Variants of a minibinder against RecO

The target was the DNA repair protein RecO from Methylacidiphilum.

Target sequence: MKKESNHILSTTGIAFRKYPYSESSSILYWISSLGCIKTLAKGARKTGKSSFAPIDLFYECELTFYVPKISDLYLLKEYQIIDPMLGLRKDWATFLCSTYFIELVVQTAEERTPIPECYTLLQKALAFIQKKPVSLKVIDRYEERLLSIHGLEGGKIEQLMGQASGGGKKLWETRKRLVDSLGL

Starting binder, the first reference: MSEKIDEKKVEEILKMGESLSDGTEIPSERGGRFLRKIGDKPYLALMDDETGDAVDIDLKDKESVIKKLKEFSKNPKEVVEDLIKAYEKKKQ

The predicted pose of the binder on its target:
Amino acid sequence: MKKESNHILSTTGIAFRKYPYSESSSILYWISSLGCIKTLAKGARKTGKSSFAPIDLFYECELTFYVPKISDLYLLKEYQIIDPMLGLRKDWATFLCSTYFIELVVQTAEERTPIPECYTLLQKALAFIQKKPVSLKVIDRYEERLLSIHGLEGGKIEQLMGQASGGGKKLWETRKRLVDSLGL
Amino acid sequence: MSEKIDEKKVEEILKMGESLSDGTEIPSERGGRFLRKIGDKPYLALMDDETGDAVDIDLKDKESVIKKLKEFSKNPKEVVEDLIKAYEKKKQ
Repeated sequence: MKKESNHILSTTGIAFRKYPYSESSSILYWISSLGCIKTLAKGARKTGKSSFAPIDLFYECELTFYVPKISDLYLLKEYQIIDPMLGLRKDWATFLCSTYFIELVVQTAEERTPIPECYTLLQKALAFIQKKPVSLKVIDRYEERLLSIHGLEGGKIEQLMGQASGGGKKLWETRKRLVDSLGL
Repeated sequence: MSEKIDEKKVEEILKMGESLSDGTEIPSERGGRFLRKIGDKPYLALMDDETGDAVDIDLKDKESVIKKLKEFSKNPKEVVEDLIKAYEKKKQ
């Protein structure tokens, strides 16, 4: 829900990148039903009595943040962990698969046009690989569904990757590393 | 930028890699850092905690491992310490 007189928004998001911003602060990047958003998390780097507990990559959280008048860097007000997705850390192939799945959505998202179906697909796919082994079949099925959401049903993932920066070279390298990690 | 890798600990990681059996994978406690052996090739499998970028670092010699750790990670000392801790915890 969004109100003009309130500079506060809430959404669900998955953290996919974090950077130190200052001695005590980090910038966190989220993929969400509202698209990609970035937030400043003050106090997130302090030892001991931080305002925020450390957020690891791939945690899914409910977020509340302040939206500044002129900046696309939002100020994180509070969060609640919905799913720390600890199962994504069970082995290297699963970790790489989660990275690939997230980056596919992030790097192929149309600018300023969020696609909530992509976020829903990602949530379900990450839940699945936490519990089940990663395989070529799992990868192919995710790609097929993502292609369908983008109106490319029956196509090849290369077509979607071509929409990403650099013609999708980084996405291809990530996919290759994932497939190689399966030991096939 | 200054990251002081203890070269003795890197030598320790090389020895740990040699001792792994095929198919072994040892995850660090926080994840994103793995000591793995696939076939007869031991390596470090690392994700950058900030970007999610990934690398495989072959455990062939101390100098090459140090070079690749410094190229990939902003805190290579922490990487080395995490992996040694993970290995020692598995040996308990």

All structures and effects on binding were computed rather than measured.

(1) With G31P+D53N, the target was predicted to be held far more weakly. The binder's loop residue Gly31 had grazed target Arg89, while Asp53 had no steady partner. The variant could not be placed reliably on RecO. Proline may have restricted the loop, but its effect could not be separated from the loss of charge at position 53.

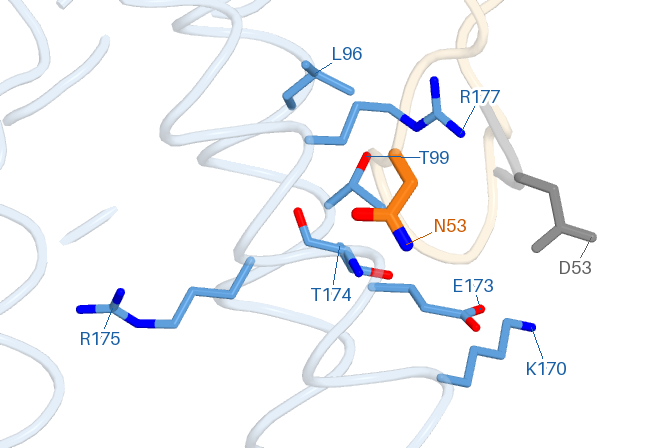
D53N laid onto the reference pose near target Thr174 and Arg177, with the old side chain gray, the new one orange and target residues blue. Throughout, dashed lines are the polar contacts of just the one model drawn; the discussion ignores those that don't recur across predictions.

(2) Predicted affinity for V55Y was severely compromised. Val55, on the binder's fourth strand, had lightly touched target Trp92 and Arg177, and tyrosine left no well-defined complex. An aromatic ring was perhaps too bulky for this site.

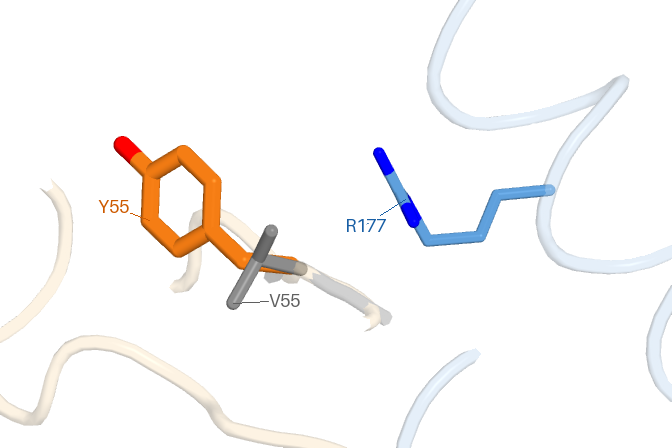
V55Y laid onto the reference pose beside target Arg177.

(3) G32I left the design a much weaker binder in the prediction. The binder's Gly32 had just reached target Arg89, and with isoleucine no dependable binding mode emerged. The loop may need glycine's small size or its unusual backbone freedom, neither of which a branched side chain offers.

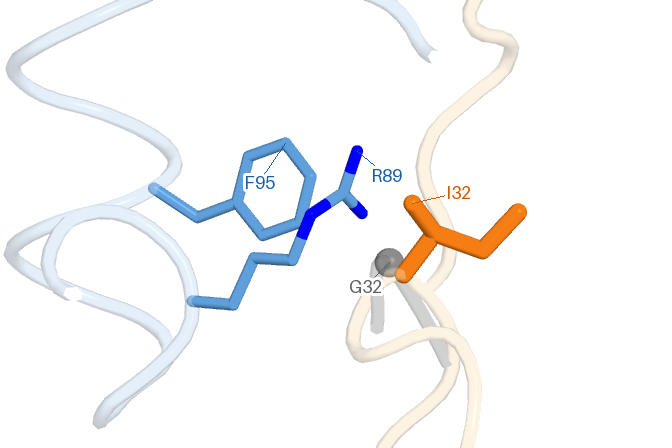
G32I laid onto the reference pose near target Arg89 and Phe95.

(4) The M47H variant was modelled as binding far less tightly than the reference. Met47, on the binder's third strand, had rested against target Trp92 and Phe95, whereas the histidine variant had no clear placement. A flexible, nonpolar chain probably suited these aromatic residues better than a rigid, polar ring.

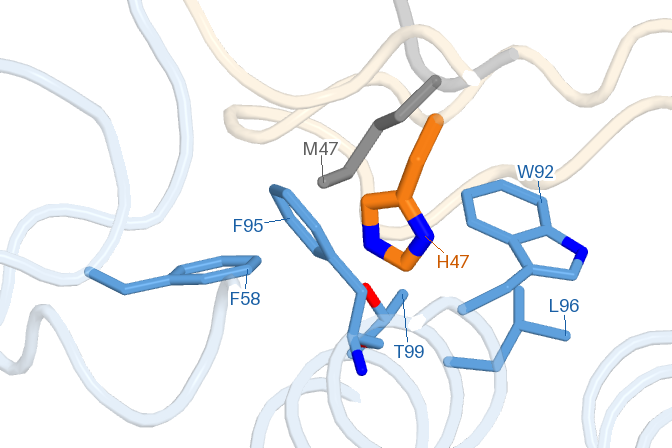
M47H laid onto the reference pose among target Trp92, Phe95 and Leu96.

(5) With I38K, the target was expected to be held far more tightly, and this variant became the reference. Ile38, on the binder's second strand, had made no lasting contact, while lysine just reached target Asp180. A long, positive side chain plausibly suited this acidic neighbour, although so light a contact did not fully explain the large gain.

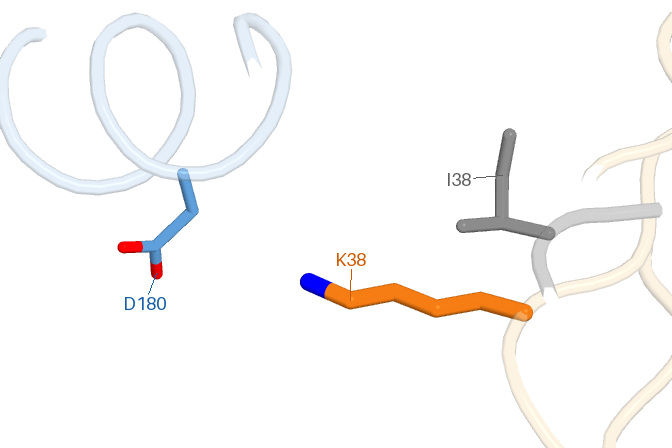
I38K beside target Asp180.

(6) Computed affinity for E25V+D56E fell sharply. Glu25, on the binder's first strand, had lain against target Asp91 and hydrogen-bonded to the Trp92 backbone, while binder Asp56 had formed a salt bridge with target Arg177. The variant gave no reliable complex. Valine's side chain cannot make that hydrogen bond, and the longer glutamate may have misaligned the bridge, so either mutation could have been responsible.

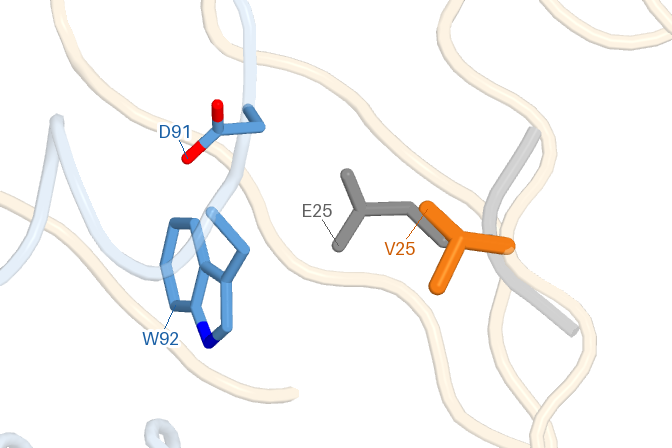
E25V laid onto the reference pose beside target Asp91 and Trp92.

(7) V55T made the design a weaker predicted binder. Threonine kept valine's light contacts with target Trp92 and Arg177, and binder Lys38 gained a hydrogen bond to the backbone of target Asp180. The contacts therefore did not explain the loss. Since threonine and valine are nearly the same shape, the added polarity may have been the cost.

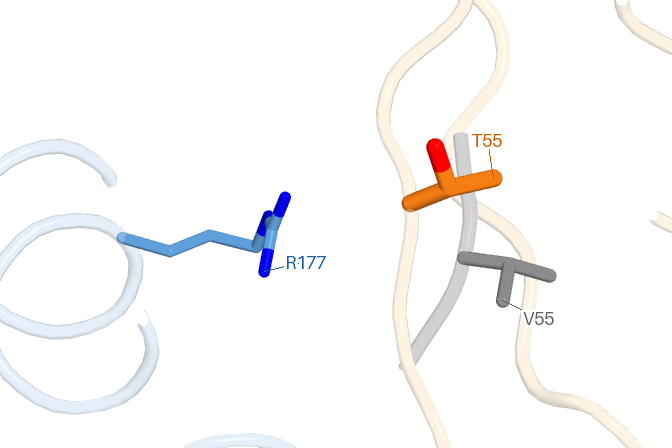
V55T beside target Arg177.

(8) The complex with the A45R variant was predicted to be far weaker than that of the reference. Ala45, on the binder's third strand, had set its methyl group against target Trp92. With arginine the binding mode became uncertain, probably because a long, charged side chain could not fit so close to the indole ring.

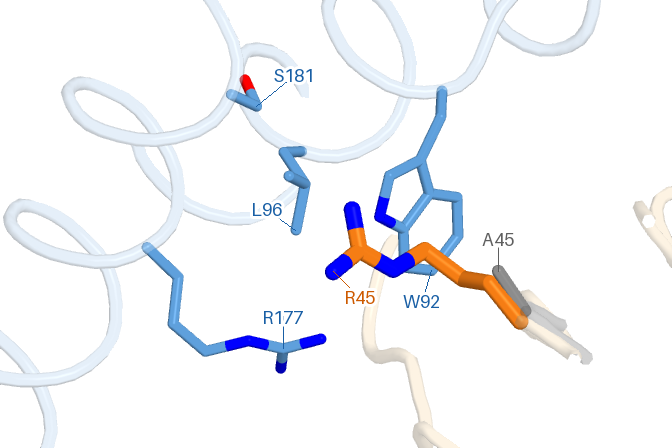
A45R laid onto the reference pose near target Trp92, Leu96 and Arg177.

(9) With V55E, the computed hold on the target was much weaker. Glutamate still brushed target Arg177 but formed no salt bridge, and it lost touch with Trp92. Elsewhere, binder Lys38 bonded to the backbone of target Asp180, and binder Thr51 settled against target Tyr19, without making up the loss. A nearby opposite charge was apparently not enough to justify replacing the nonpolar valine.

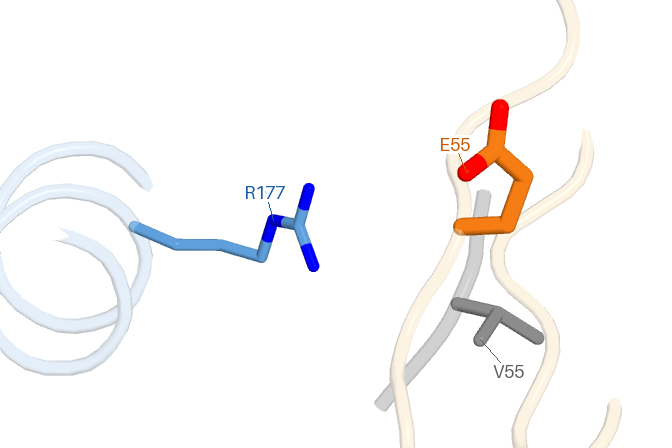
V55E beside target Arg177.

(10) Modelled affinity for A45M was greatly reduced. The binder's Ala45 had fitted against target Trp92, and methionine yielded no trustworthy arrangement. Because this uncharged residue fared as poorly as arginine, size was the likelier problem in both.

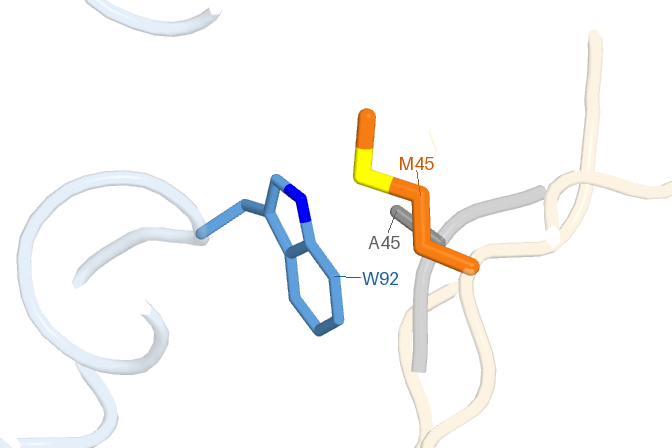
A45M beside target Trp92.

(11) E25K+T51V left a far weaker binder by prediction. Binder Glu25 had engaged target Asp91 and the Trp92 backbone, and the backbone of binder Thr51 had hydrogen-bonded to target Arg17. The variant's own contacts could not be assigned with confidence. Lysine cannot accept a hydrogen bond as glutamate does, but valine may also have altered the loop around position 51, and the two effects were not separated.

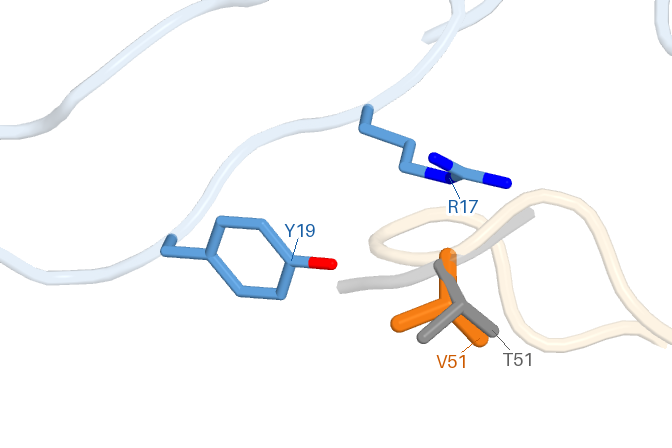
T51V near target Arg17 and Tyr19.

(12) The K38Y variant was expected to bind much less tightly than the reference. Binder Lys38 had lain just within reach of target Asp180, and tyrosine gave no settled complex. With both isoleucine and tyrosine well behind lysine, this position seemed to favor a flexible chain ending in a positive charge.

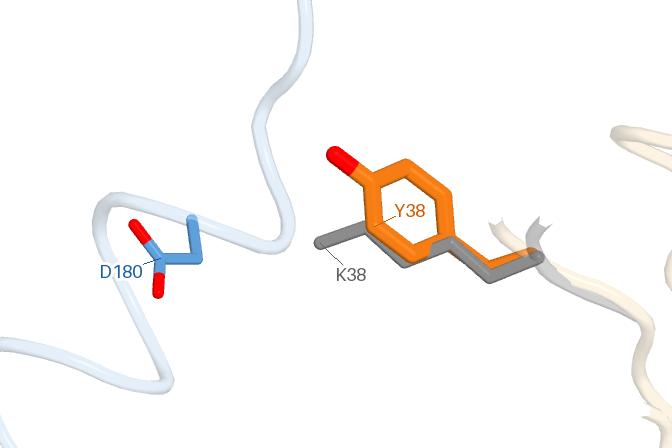
K38Y laid onto the reference pose beside target Asp180.

(13) With V55I, the target was predicted to be held more weakly. Isoleucine still skimmed target Trp92 but no longer met Arg177. Binder Thr51 lost its backbone hydrogen bond to target Arg17, and binder Glu25 came close to the like charge of target Asp91. Even one extra carbon may have disturbed the fit, and valine remained ahead of all four replacements.

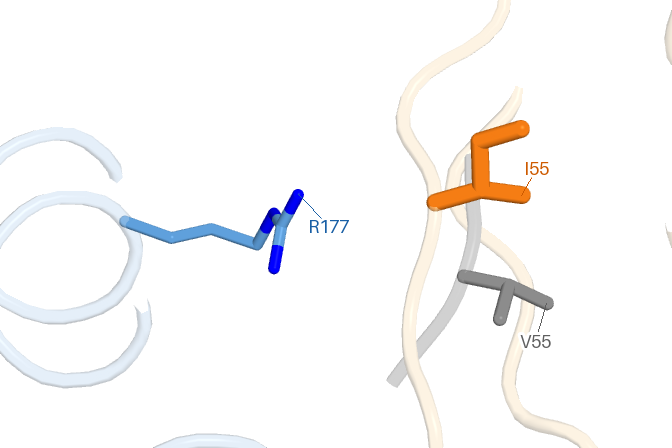
V55I near target Arg177.

(14) Predicted affinity for G31D+E50D was improved, and both mutations joined I38K in the reference. Where glycine had only grazed target Arg89, Asp31 formed a salt bridge with it and lay against both Arg89 and Phe95. In another binder loop, Asp50 kept the backbone-to-backbone hydrogen bond with target Lys18, traded packing against Tyr19 for packing against Lys18, and added a salt bridge to that lysine. Binder Arg36 and Lys38 gained hydrogen bonds to the backbones of target Ser181 and Asp180, respectively, and Arg36 also met target Leu184. Binder Ala54 lost its backbone bond to target Arg177. The two new salt bridges plausibly explained the gain, though neither mutation could be credited alone.

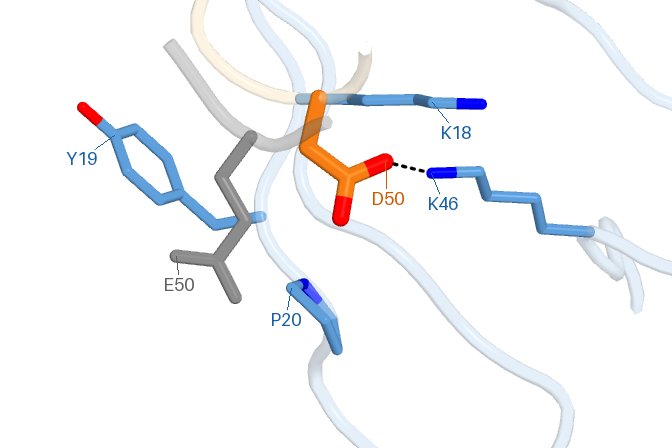
E50D near target Lys18 and Tyr19.

(15) E25D+A54G produced a much weaker modelled binder. Binder Glu25 had leaned on target Asp91, and binder Ala54 on target Trp92. With each side chain one carbon shorter, no convincing complex remained. Reduced reach at position 25, loss of the methyl group at 54, or a fourth strand loosened by glycine could each have contributed.

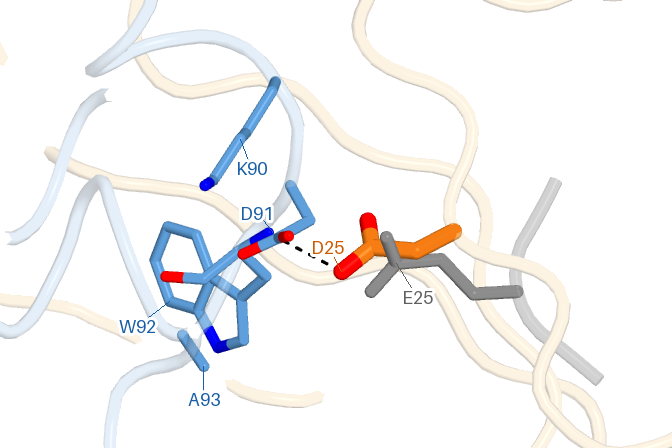
E25D near target Lys90, Asp91 and Trp92.

(16) The complex with the D50H variant was computed to be far less tight than that of the reference. Histidine lost the salt bridge, packing and backbone hydrogen bond with target Lys18, and made only a glancing contact with Tyr19. Binder Asp31 also came near the like charge of target Asp56, and binder Lys38 lost a hydrogen bond to the backbone of target Leu182. An acidic residue at position 50 probably helped to anchor this loop.

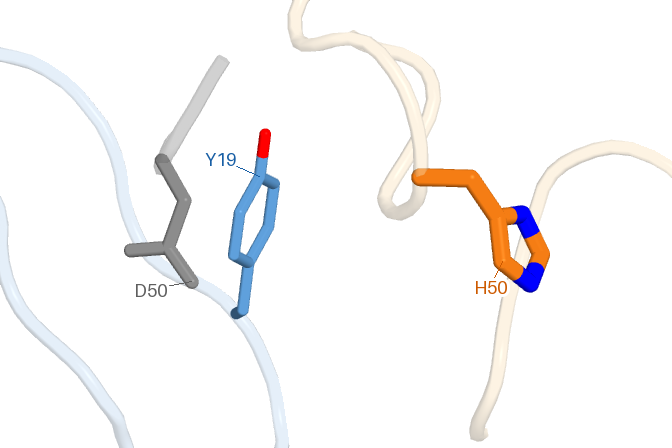
D50H beside target Tyr19, with the reference binder laid onto the variant's pose.

(17) With D31N, the expected hold on the target was weaker. Asparagine stayed against target Phe95 but exchanged the Arg89 salt bridge for a hydrogen bond, and it added hydrogen bonds with target Asp56 and Leu57. The binder shifted, bringing its Pro27 and Glu29 to target Arg89 and its Arg30 near the like charge of target Lys18. Binder Arg36 and Lys38 lost contacts with target Asp180, Ser181 and Leu184. As the amide closely matches aspartate in shape, the negative charge appeared to matter more than the added hydrogen bonds.

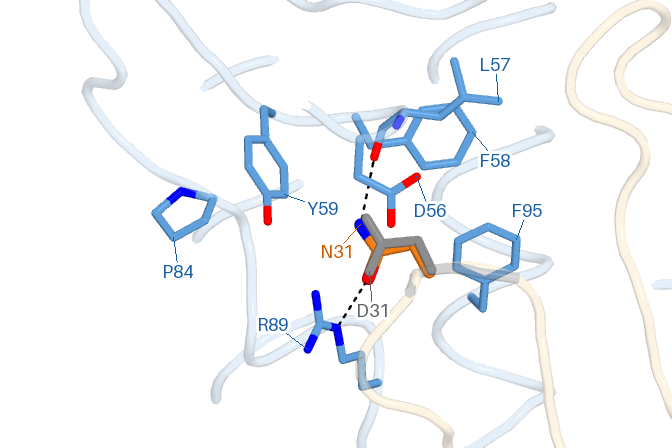
D31N near target Asp56, Leu57, Arg89 and Phe95, with the reference binder laid onto the variant's pose.

The best design of the series was variant 14, carrying G31D+I38K+E50D, and it was predicted to bind far more tightly than the starting binder.

Final sequence: MSEKIDEKKVEEILKMGESLSDGTEIPSERDGRFLRKKGDKPYLALMDDDTGDAVDIDLKDKESVIKKLKEFSKNPKEVVEDLIKAYEKKKQ

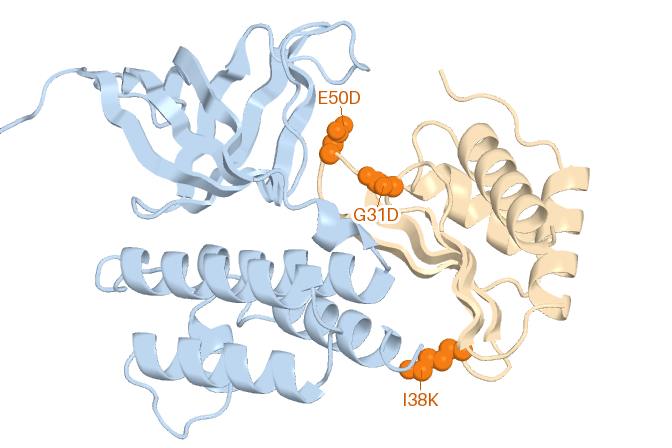
The whole final complex, with the target pale blue, the binder pale orange and the side chains of G31D+I38K+E50D as orange spheres.

The predictions favored a close fit around target Trp92, supplied by binder Phe34, Arg36, Ala45, Met47 and Ala54, with Phe34 and Met47 also covering target Phe95. In this part of the binder they preferred a small side chain at 45, a flexible nonpolar one at 47 and valine at 55.

Around that core they favored polar partners: binder Asp31 for target Arg89, binder Asp50 for target Lys18, and binder Lys38 for the target backbone at Asp180 and Leu182. Binder Glu25 beside target Asp91 and binder Asp56 opposite target Arg177 also seemed worth keeping, although they were changed only alongside other mutations. The changes to avoid in the binder were bulk at 32, 45 or 55, polarity at 47 or 55, and loss of charge at 31, 38 or 50.